Scientist: The target is bacterial large ribosomal subunit protein uL29: MPKTTTTYGDLLGKTPDELRAELKAAKEELFQLRFQLAIKQLENTAKIGEVRHRVAQLTAALNESLLKAKGA
The starting design is an antibody Fv: VH: EVQLVQSGPELKKPGASVKVSCKASGYTFTDAFMNWVRQAPGQGLEWMGWIDPEEGRLTYADDFKGRFVFSLDTSVSTAYLQISSLKAEDTAVYYCERLGYDPNWGQGTLVTVSS VL: DIQVTQSPSSLSASVGDRVTITCITSTDVKNYMNWYQQKPGKVPKLLISGTSKLEPGVPSRFSGSGSGTDFTLTISSLQPEDVATYYCLQVYNTPFTFGQGTKVEIK
How does it sit?

Colleague: Every structure and verdict here is computed, with no measured affinity behind it. Numbering runs sequentially along each chain. The heavy chain covers a target helix, with heavy Phe33 against target Phe31, Arg34 and Phe35, and heavy Asp52 and Glu54 forming salt bridges to that arginine. The light chain meets target Ile39 and the following loop residues, Lys40 and Gln41.

Scientist: What is your verdict on heavy p.Phe33Lys: a help, a hindrance, or neither?

Colleague: A predicted hindrance. This CDR-H1 ring lies against target Phe31, Arg34 and Phe35, and the lysine variant cannot be placed reliably. A positive charge probably sits badly beside two aromatic rings and an arginine.

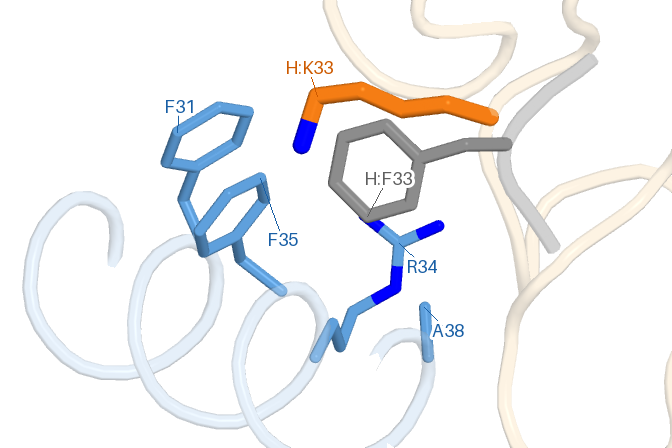
Heavy p.Phe33Lys overlaid on the parent's pose, with the old side chain gray, the new one orange, and target Phe31, Arg34, Phe35 and Ala38 blue. Here and below, any dashes link polar atoms that lie close in one sampled model; a bond that most other predictions lack is treated as absent in the text.

Scientist: Does heavy p.Glu54Leu make a weaker binder?

Colleague: Not weaker; predicted stronger, in fact, so it becomes the parent. This CDR-H2 position gives up salt bridges to target Arg34 and Arg52 but still rests against Arg34. Leucine may suit the arginine's hydrocarbon stem, while the charges have other partners: heavy Asp52 pairs with target Arg34, and heavy Asp31 now pairs with target Arg52.

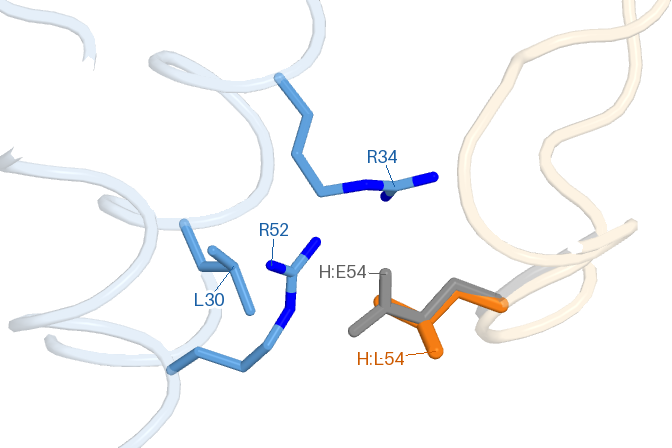
Heavy p.Glu54Leu beside target Leu30, Arg34 and Arg52.

Scientist: Is heavy p.Phe33Val a better binder than that parent?

Colleague: No, it is predicted to be far poorer, and no dependable pose emerges. Valine is hydrophobic, but presumably too short to span target Phe31, Arg34 and Phe35 as the ring does.

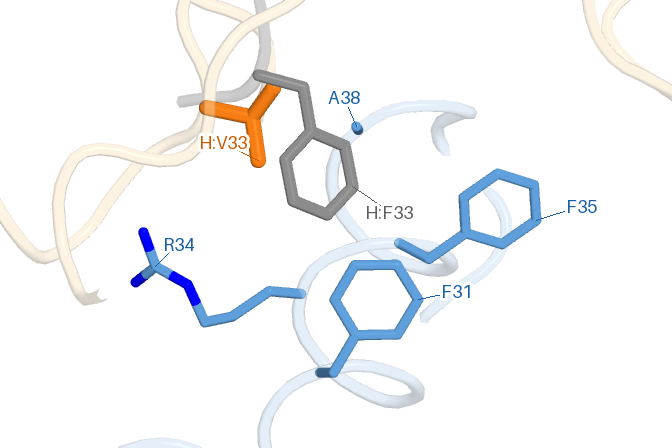
Heavy p.Phe33Val with target Phe31, Arg34, Phe35 and Ala38.

Scientist: Does heavy p.Asp31Ser/light p.Ser49Thr help or hinder?

Colleague: It hinders predicted binding. In CDR-H1, heavy Asp31 makes a backbone hydrogen bond to target Arg34 and a salt bridge to target Arg52, whereas serine only grazes Arg34. Light framework position 49 touches target Lys40 either way. I suspect the lost aspartate, though this round doesn't separate the mutations.

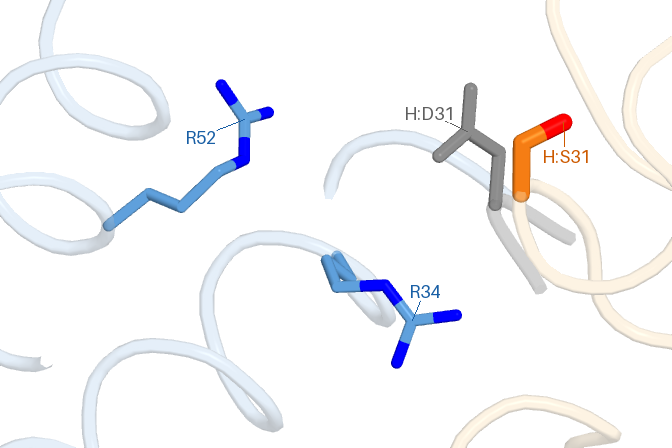
Heavy p.Asp31Ser near target Arg34 and Arg52.

Scientist: Would heavy p.Gly100Asn weaken binding?

Colleague: Yes, the prediction is weaker. This CDR-H3 glycine brushes target Ala38 and Lys40, and asparagine adds only a faint touch on target Leu37. Heavy Tyr101 gains a backbone hydrogen bond to target Lys40, but light Asn31 loses its bond to target Gln41. The added side chain may shift how the antibody sits.

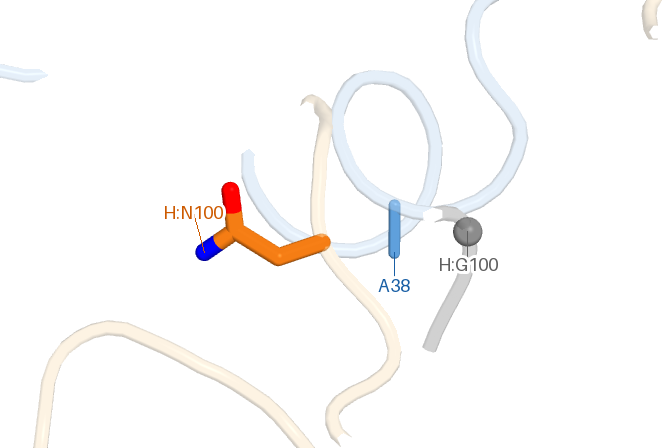
Heavy p.Gly100Asn near target Ala38, with the parent overlaid on the new pose.

Scientist: Does heavy p.Leu54Met/heavy p.Tyr101Leu/light p.Tyr32Lys improve on the parent?

Colleague: No, it is modelled as a poorer binder. The methionine keeps contact with target Arg34, and the CDR-H3 leucine meets target Leu37 while its backbone bonds to target Lys40. In CDR-L1, however, lysine keeps only the tyrosine's contact with target Gln41, dropping those with Gln36 and Ile39. Light Asn31 and Lys53 also lose hydrogen bonds to the target loop. Those losses may outweigh the gains, but no single mutation can be blamed.

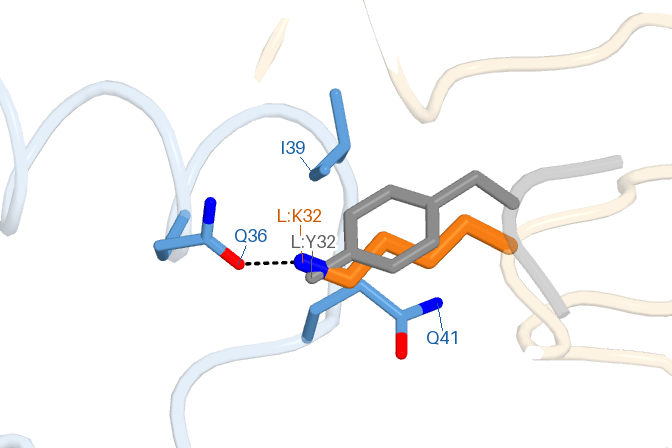
Light p.Tyr32Lys with target Gln36, Ile39 and Gln41.

Scientist: And light p.Tyr32Ala: help, hindrance, or neither?

Colleague: Neither, really, by prediction. Tyrosine hydrogen-bonds to target Gln36 and lies against Ile39 and Gln41, while alanine scarcely reaches Gln41. A residue can look well connected yet apparently contribute little overall.

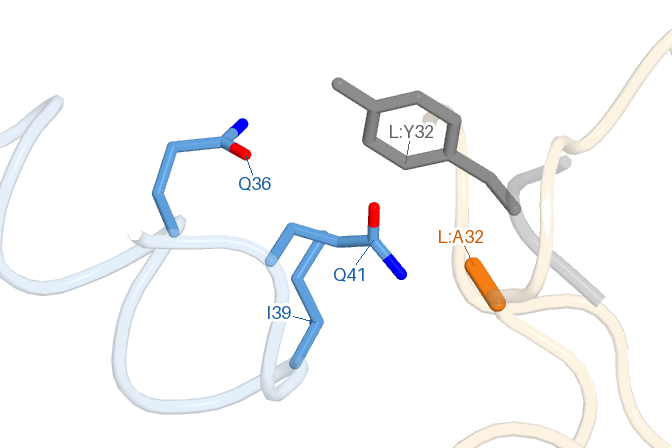
Light p.Tyr32Ala beside target Gln36, Ile39 and Gln41.

Scientist: Is binding weaker with heavy p.Leu99Val/p.Gly100Tyr?

Colleague: Yes, it is expected to be. In the parent, heavy Leu99 rests on target Ala38, with the glycine close by. The variant's placement is uncertain, so I can only suggest that shortening one CDR-H3 side chain and enlarging its neighbour spoils the fit.

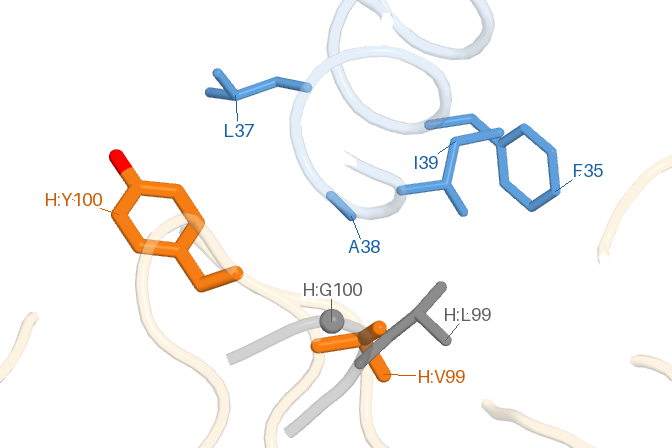
Heavy p.Leu99Val/p.Gly100Tyr overlaid on the parent's pose, with target Phe35, Leu37, Ala38 and Ile39.

Scientist: Is the heavy p.Asp52Glu version the better binder?

Colleague: No, it is computed to be poorer, without a trustworthy pose. This CDR-H2 aspartate touches target Phe31 and pairs with target Arg34. Glutamate keeps the charge but adds a carbon, which suggests that reach matters here.

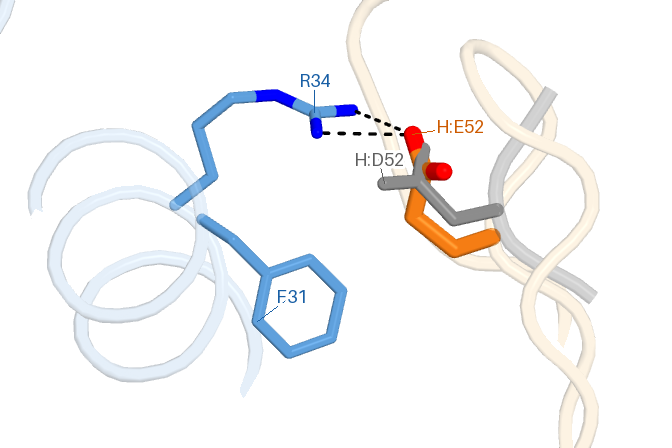
Heavy p.Asp52Glu near target Phe31 and Arg34.

Scientist: What is the verdict on heavy p.Phe33Trp/p.Asp52Gln?

Colleague: A hindrance to predicted binding. Both original residues contact target Phe31 and Arg34, and the variant has no clear placement. A larger ring could crowd the helix, and neutral glutamine cannot form the salt bridge; either or both may matter.

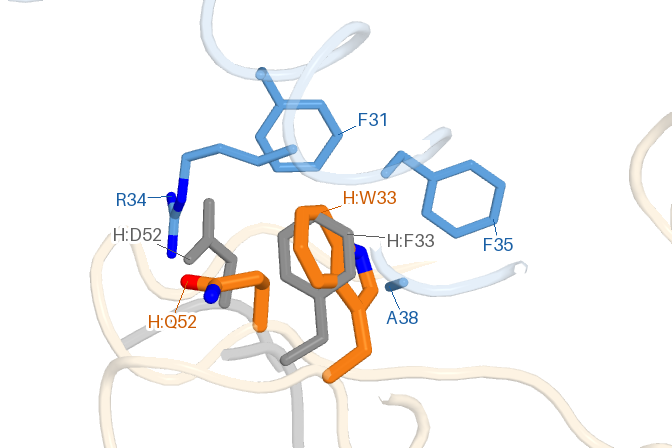
Heavy p.Phe33Trp/p.Asp52Gln with target Phe31, Arg34, Phe35 and Ala38.

Scientist: Does heavy p.Asp52Trp/p.Gly100Phe give a weaker binder?

Colleague: Yes, far weaker in the prediction, with a pose too uncertain to read. It removes an acidic partner of target Arg34 and puts a ring where glycine skims target Ala38 and Lys40. Lost charge pairing and crowding are both plausible.

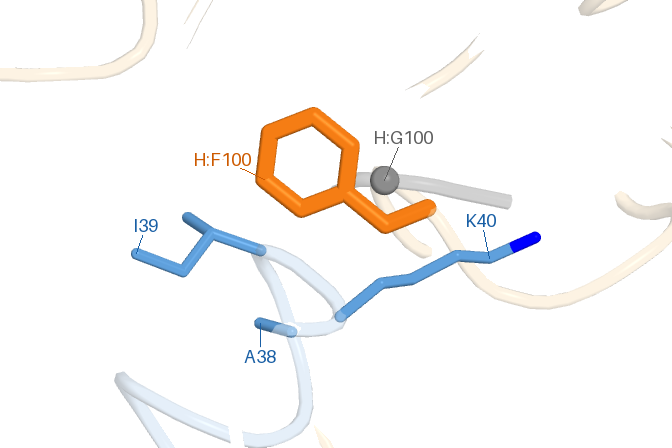
Heavy p.Gly100Phe beside target Ala38, Ile39 and Lys40.

Scientist: Is heavy p.Leu54Phe/light p.Asn31Tyr/light p.Tyr32His better than the parent?

Colleague: No, it is a poorer binder as modelled. In the parent, heavy Leu54 meets target Arg34, while light Asn31 and Tyr32 hydrogen-bond to target Gln41 and Gln36, respectively. The new rings cannot be located with confidence, so contacts don't tell us which is responsible.

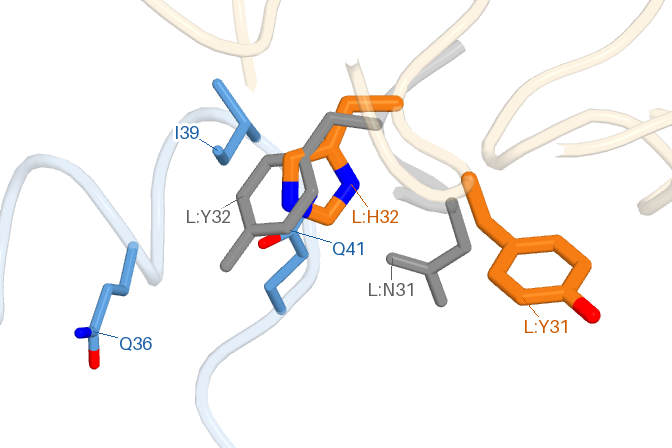
Light p.Asn31Tyr/p.Tyr32His near target Gln36, Ile39 and Gln41.

Scientist: Is heavy p.Pro103Arg/light p.Val29Ile a help or a hindrance?

Colleague: A large predicted help, and both mutations enter the parent. The CDR-H3 proline has no lasting target contact, but arginine hydrogen-bonds to the backbone of target Leu37 and Ala38 and lies against Lys40. Carbonyls exposed at a helix's end generally suit a positive hydrogen-bond donor. Heavy Trp50 also gains target Ala38 and Ile39, and heavy Tyr101 gains a backbone bond to target Lys40, although light Phe96 leaves target Phe35. Light position 29 stays off the interface, making arginine the likelier cause, though it isn't isolated.

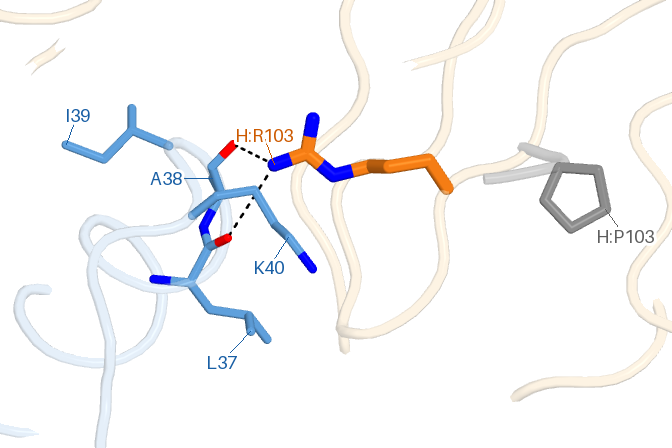
Heavy p.Pro103Arg with target Leu37, Ala38, Ile39 and Lys40, the earlier binder overlaid on the new pose.

Scientist: Does light p.Glu55Thr weaken binding?

Colleague: Yes, predicted binding is far weaker. This CDR-L2 glutamate forms a salt bridge with target Lys40, whereas threonine makes no consistent contact. Packing shifts elsewhere too, with heavy Trp50 trading target Phe35, Ala38 and Ile39 for Phe31. The charge pair probably helps anchor the whole arrangement.

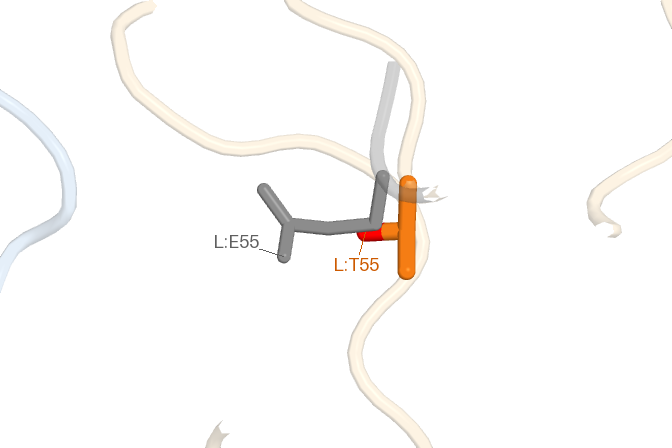
Light p.Glu55Thr, with the parent overlaid on the new pose.

Scientist: Is heavy p.Leu54Glu/p.Glu55Asp/p.Arg103Pro a better binder?

Colleague: No, it is predicted to be much poorer. Heavy position 54 still meets target Arg34, heavy 55 loses a faint touch on target Lys27, and proline gives up the arginine's contacts with target Leu37, Ala38 and Lys40. That fits an important role for the arginine, but this round also undoes the favorable leucine.

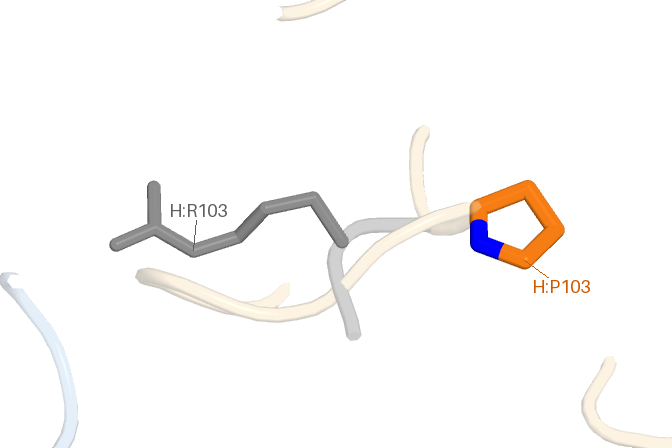
Heavy p.Arg103Pro, with the parent superimposed on the new pose.

Scientist: How about heavy p.Gly100Lys: help or hindrance?

Colleague: A large hindrance, as computed. Glycine just brushes target Leu37 in this parent, and the lysine variant finds no convincing pose. Every variant replacing this glycine fares worse, suggesting that the loop needs its small size or backbone freedom.

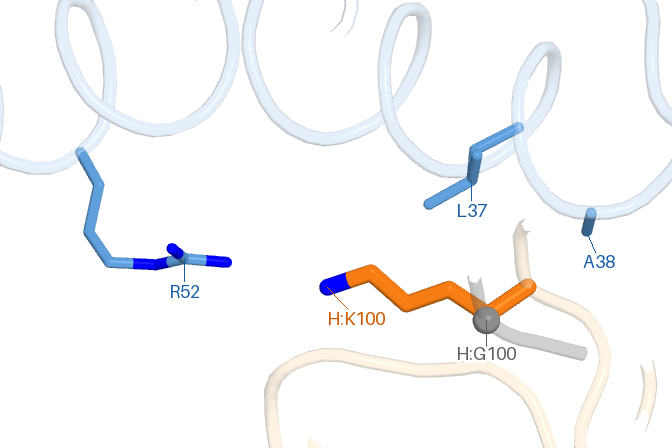
Heavy p.Gly100Lys overlaid on the parent's pose, with target Leu37, Ala38 and Arg52.

Scientist: Does heavy p.Glu55Thr/light p.Asn93Ser/light p.Phe96Trp make binding weaker?

Colleague: Not weaker; stronger by prediction, and all three carry forward. In CDR-L3, light Phe96 touches target Ile39, while tryptophan's broader ring reaches both Ile39 and Phe35. Heavy position 55 swaps a glancing contact with target Lys27 for one with Phe31, and light 93 remains out of steady contact. Heavy Trp50 loses target Ala38 and Ile39, and heavy Arg103 loses its bond to target Leu37. The new packing may outweigh those losses, but the credit belongs to the set.

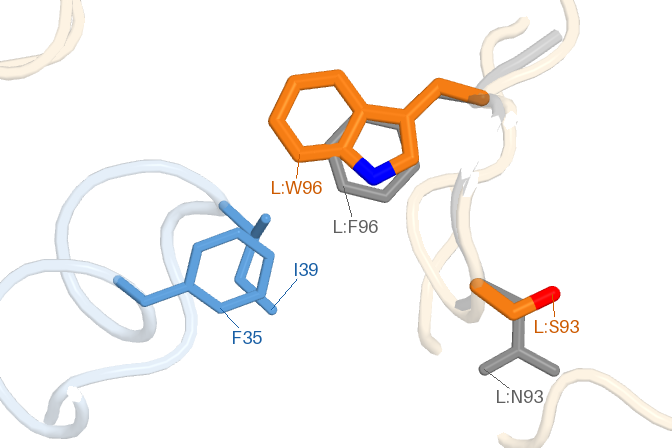
Light p.Asn93Ser/p.Phe96Trp with target Phe35 and Ile39.

Scientist: Is light p.Tyr32Trp better than this parent?

Colleague: No, they are predicted to be on par, so tyrosine stays. Either ring rests against target Ile39 and Gln41. As with alanine, changing size here seems to matter little.

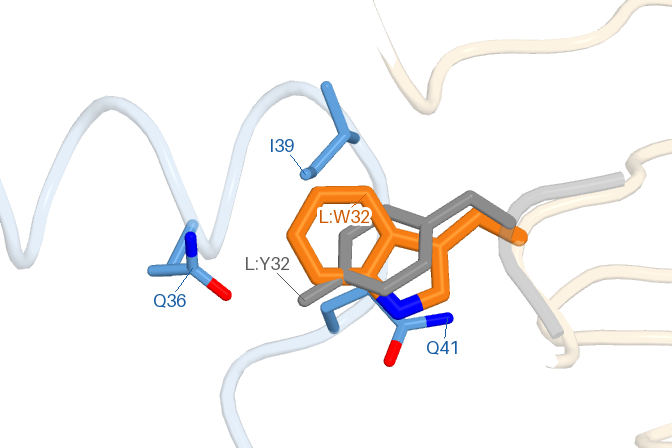
Light p.Tyr32Trp beside target Gln36, Ile39 and Gln41.

Scientist: Which design comes out best overall?

Colleague: The one carrying heavy p.Glu54Leu/p.Glu55Thr/p.Pro103Arg and light p.Val29Ile/p.Asn93Ser/p.Phe96Trp. It is predicted to bind far better than the start, with a confidently modelled interface.
Its sequence is: VH: EVQLVQSGPELKKPGASVKVSCKASGYTFTDAFMNWVRQAPGQGLEWMGWIDPLTGRLTYADDFKGRFVFSLDTSVSTAYLQISSLKAEDTAVYYCERLGYDRNWGQGTLVTVSS VL: DIQVTQSPSSLSASVGDRVTITCITSTDIKNYMNWYQQKPGKVPKLLISGTSKLEPGVPSRFSGSGSGTDFTLTISSLQPEDVATYYCLQVYSTPWTFGQGTKVEIK

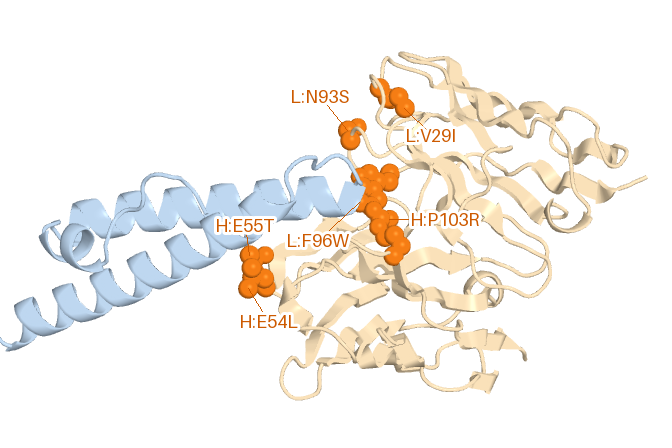
The whole final complex, with the target pale blue, the binder pale orange, and side chains that differ from the start as orange spheres.

Scientist: So what does this target want from a binder?

Colleague: The predictions favor aromatic packing along the helix, with charged partners on either side. Heavy Phe33 covers target Phe31 and Phe35. Around target Arg34 and Arg52, they favor aspartates at heavy 52 and 31 and a nonpolar leucine at heavy 54, while target Lys40 wants the acid at light 55. Arginine at heavy 103, bonding to the helix's end, and tryptophan at light 96, spanning target Phe35 and Ile39, also look favorable, though each arrives with other mutations.

They argue against replacing heavy Phe33, lengthening or neutralizing heavy Asp52, removing the charge of light Glu55, or adding a side chain at heavy Gly100. Light position 32 is more forgiving, accepting alanine or tryptophan with no clear predicted gain or loss.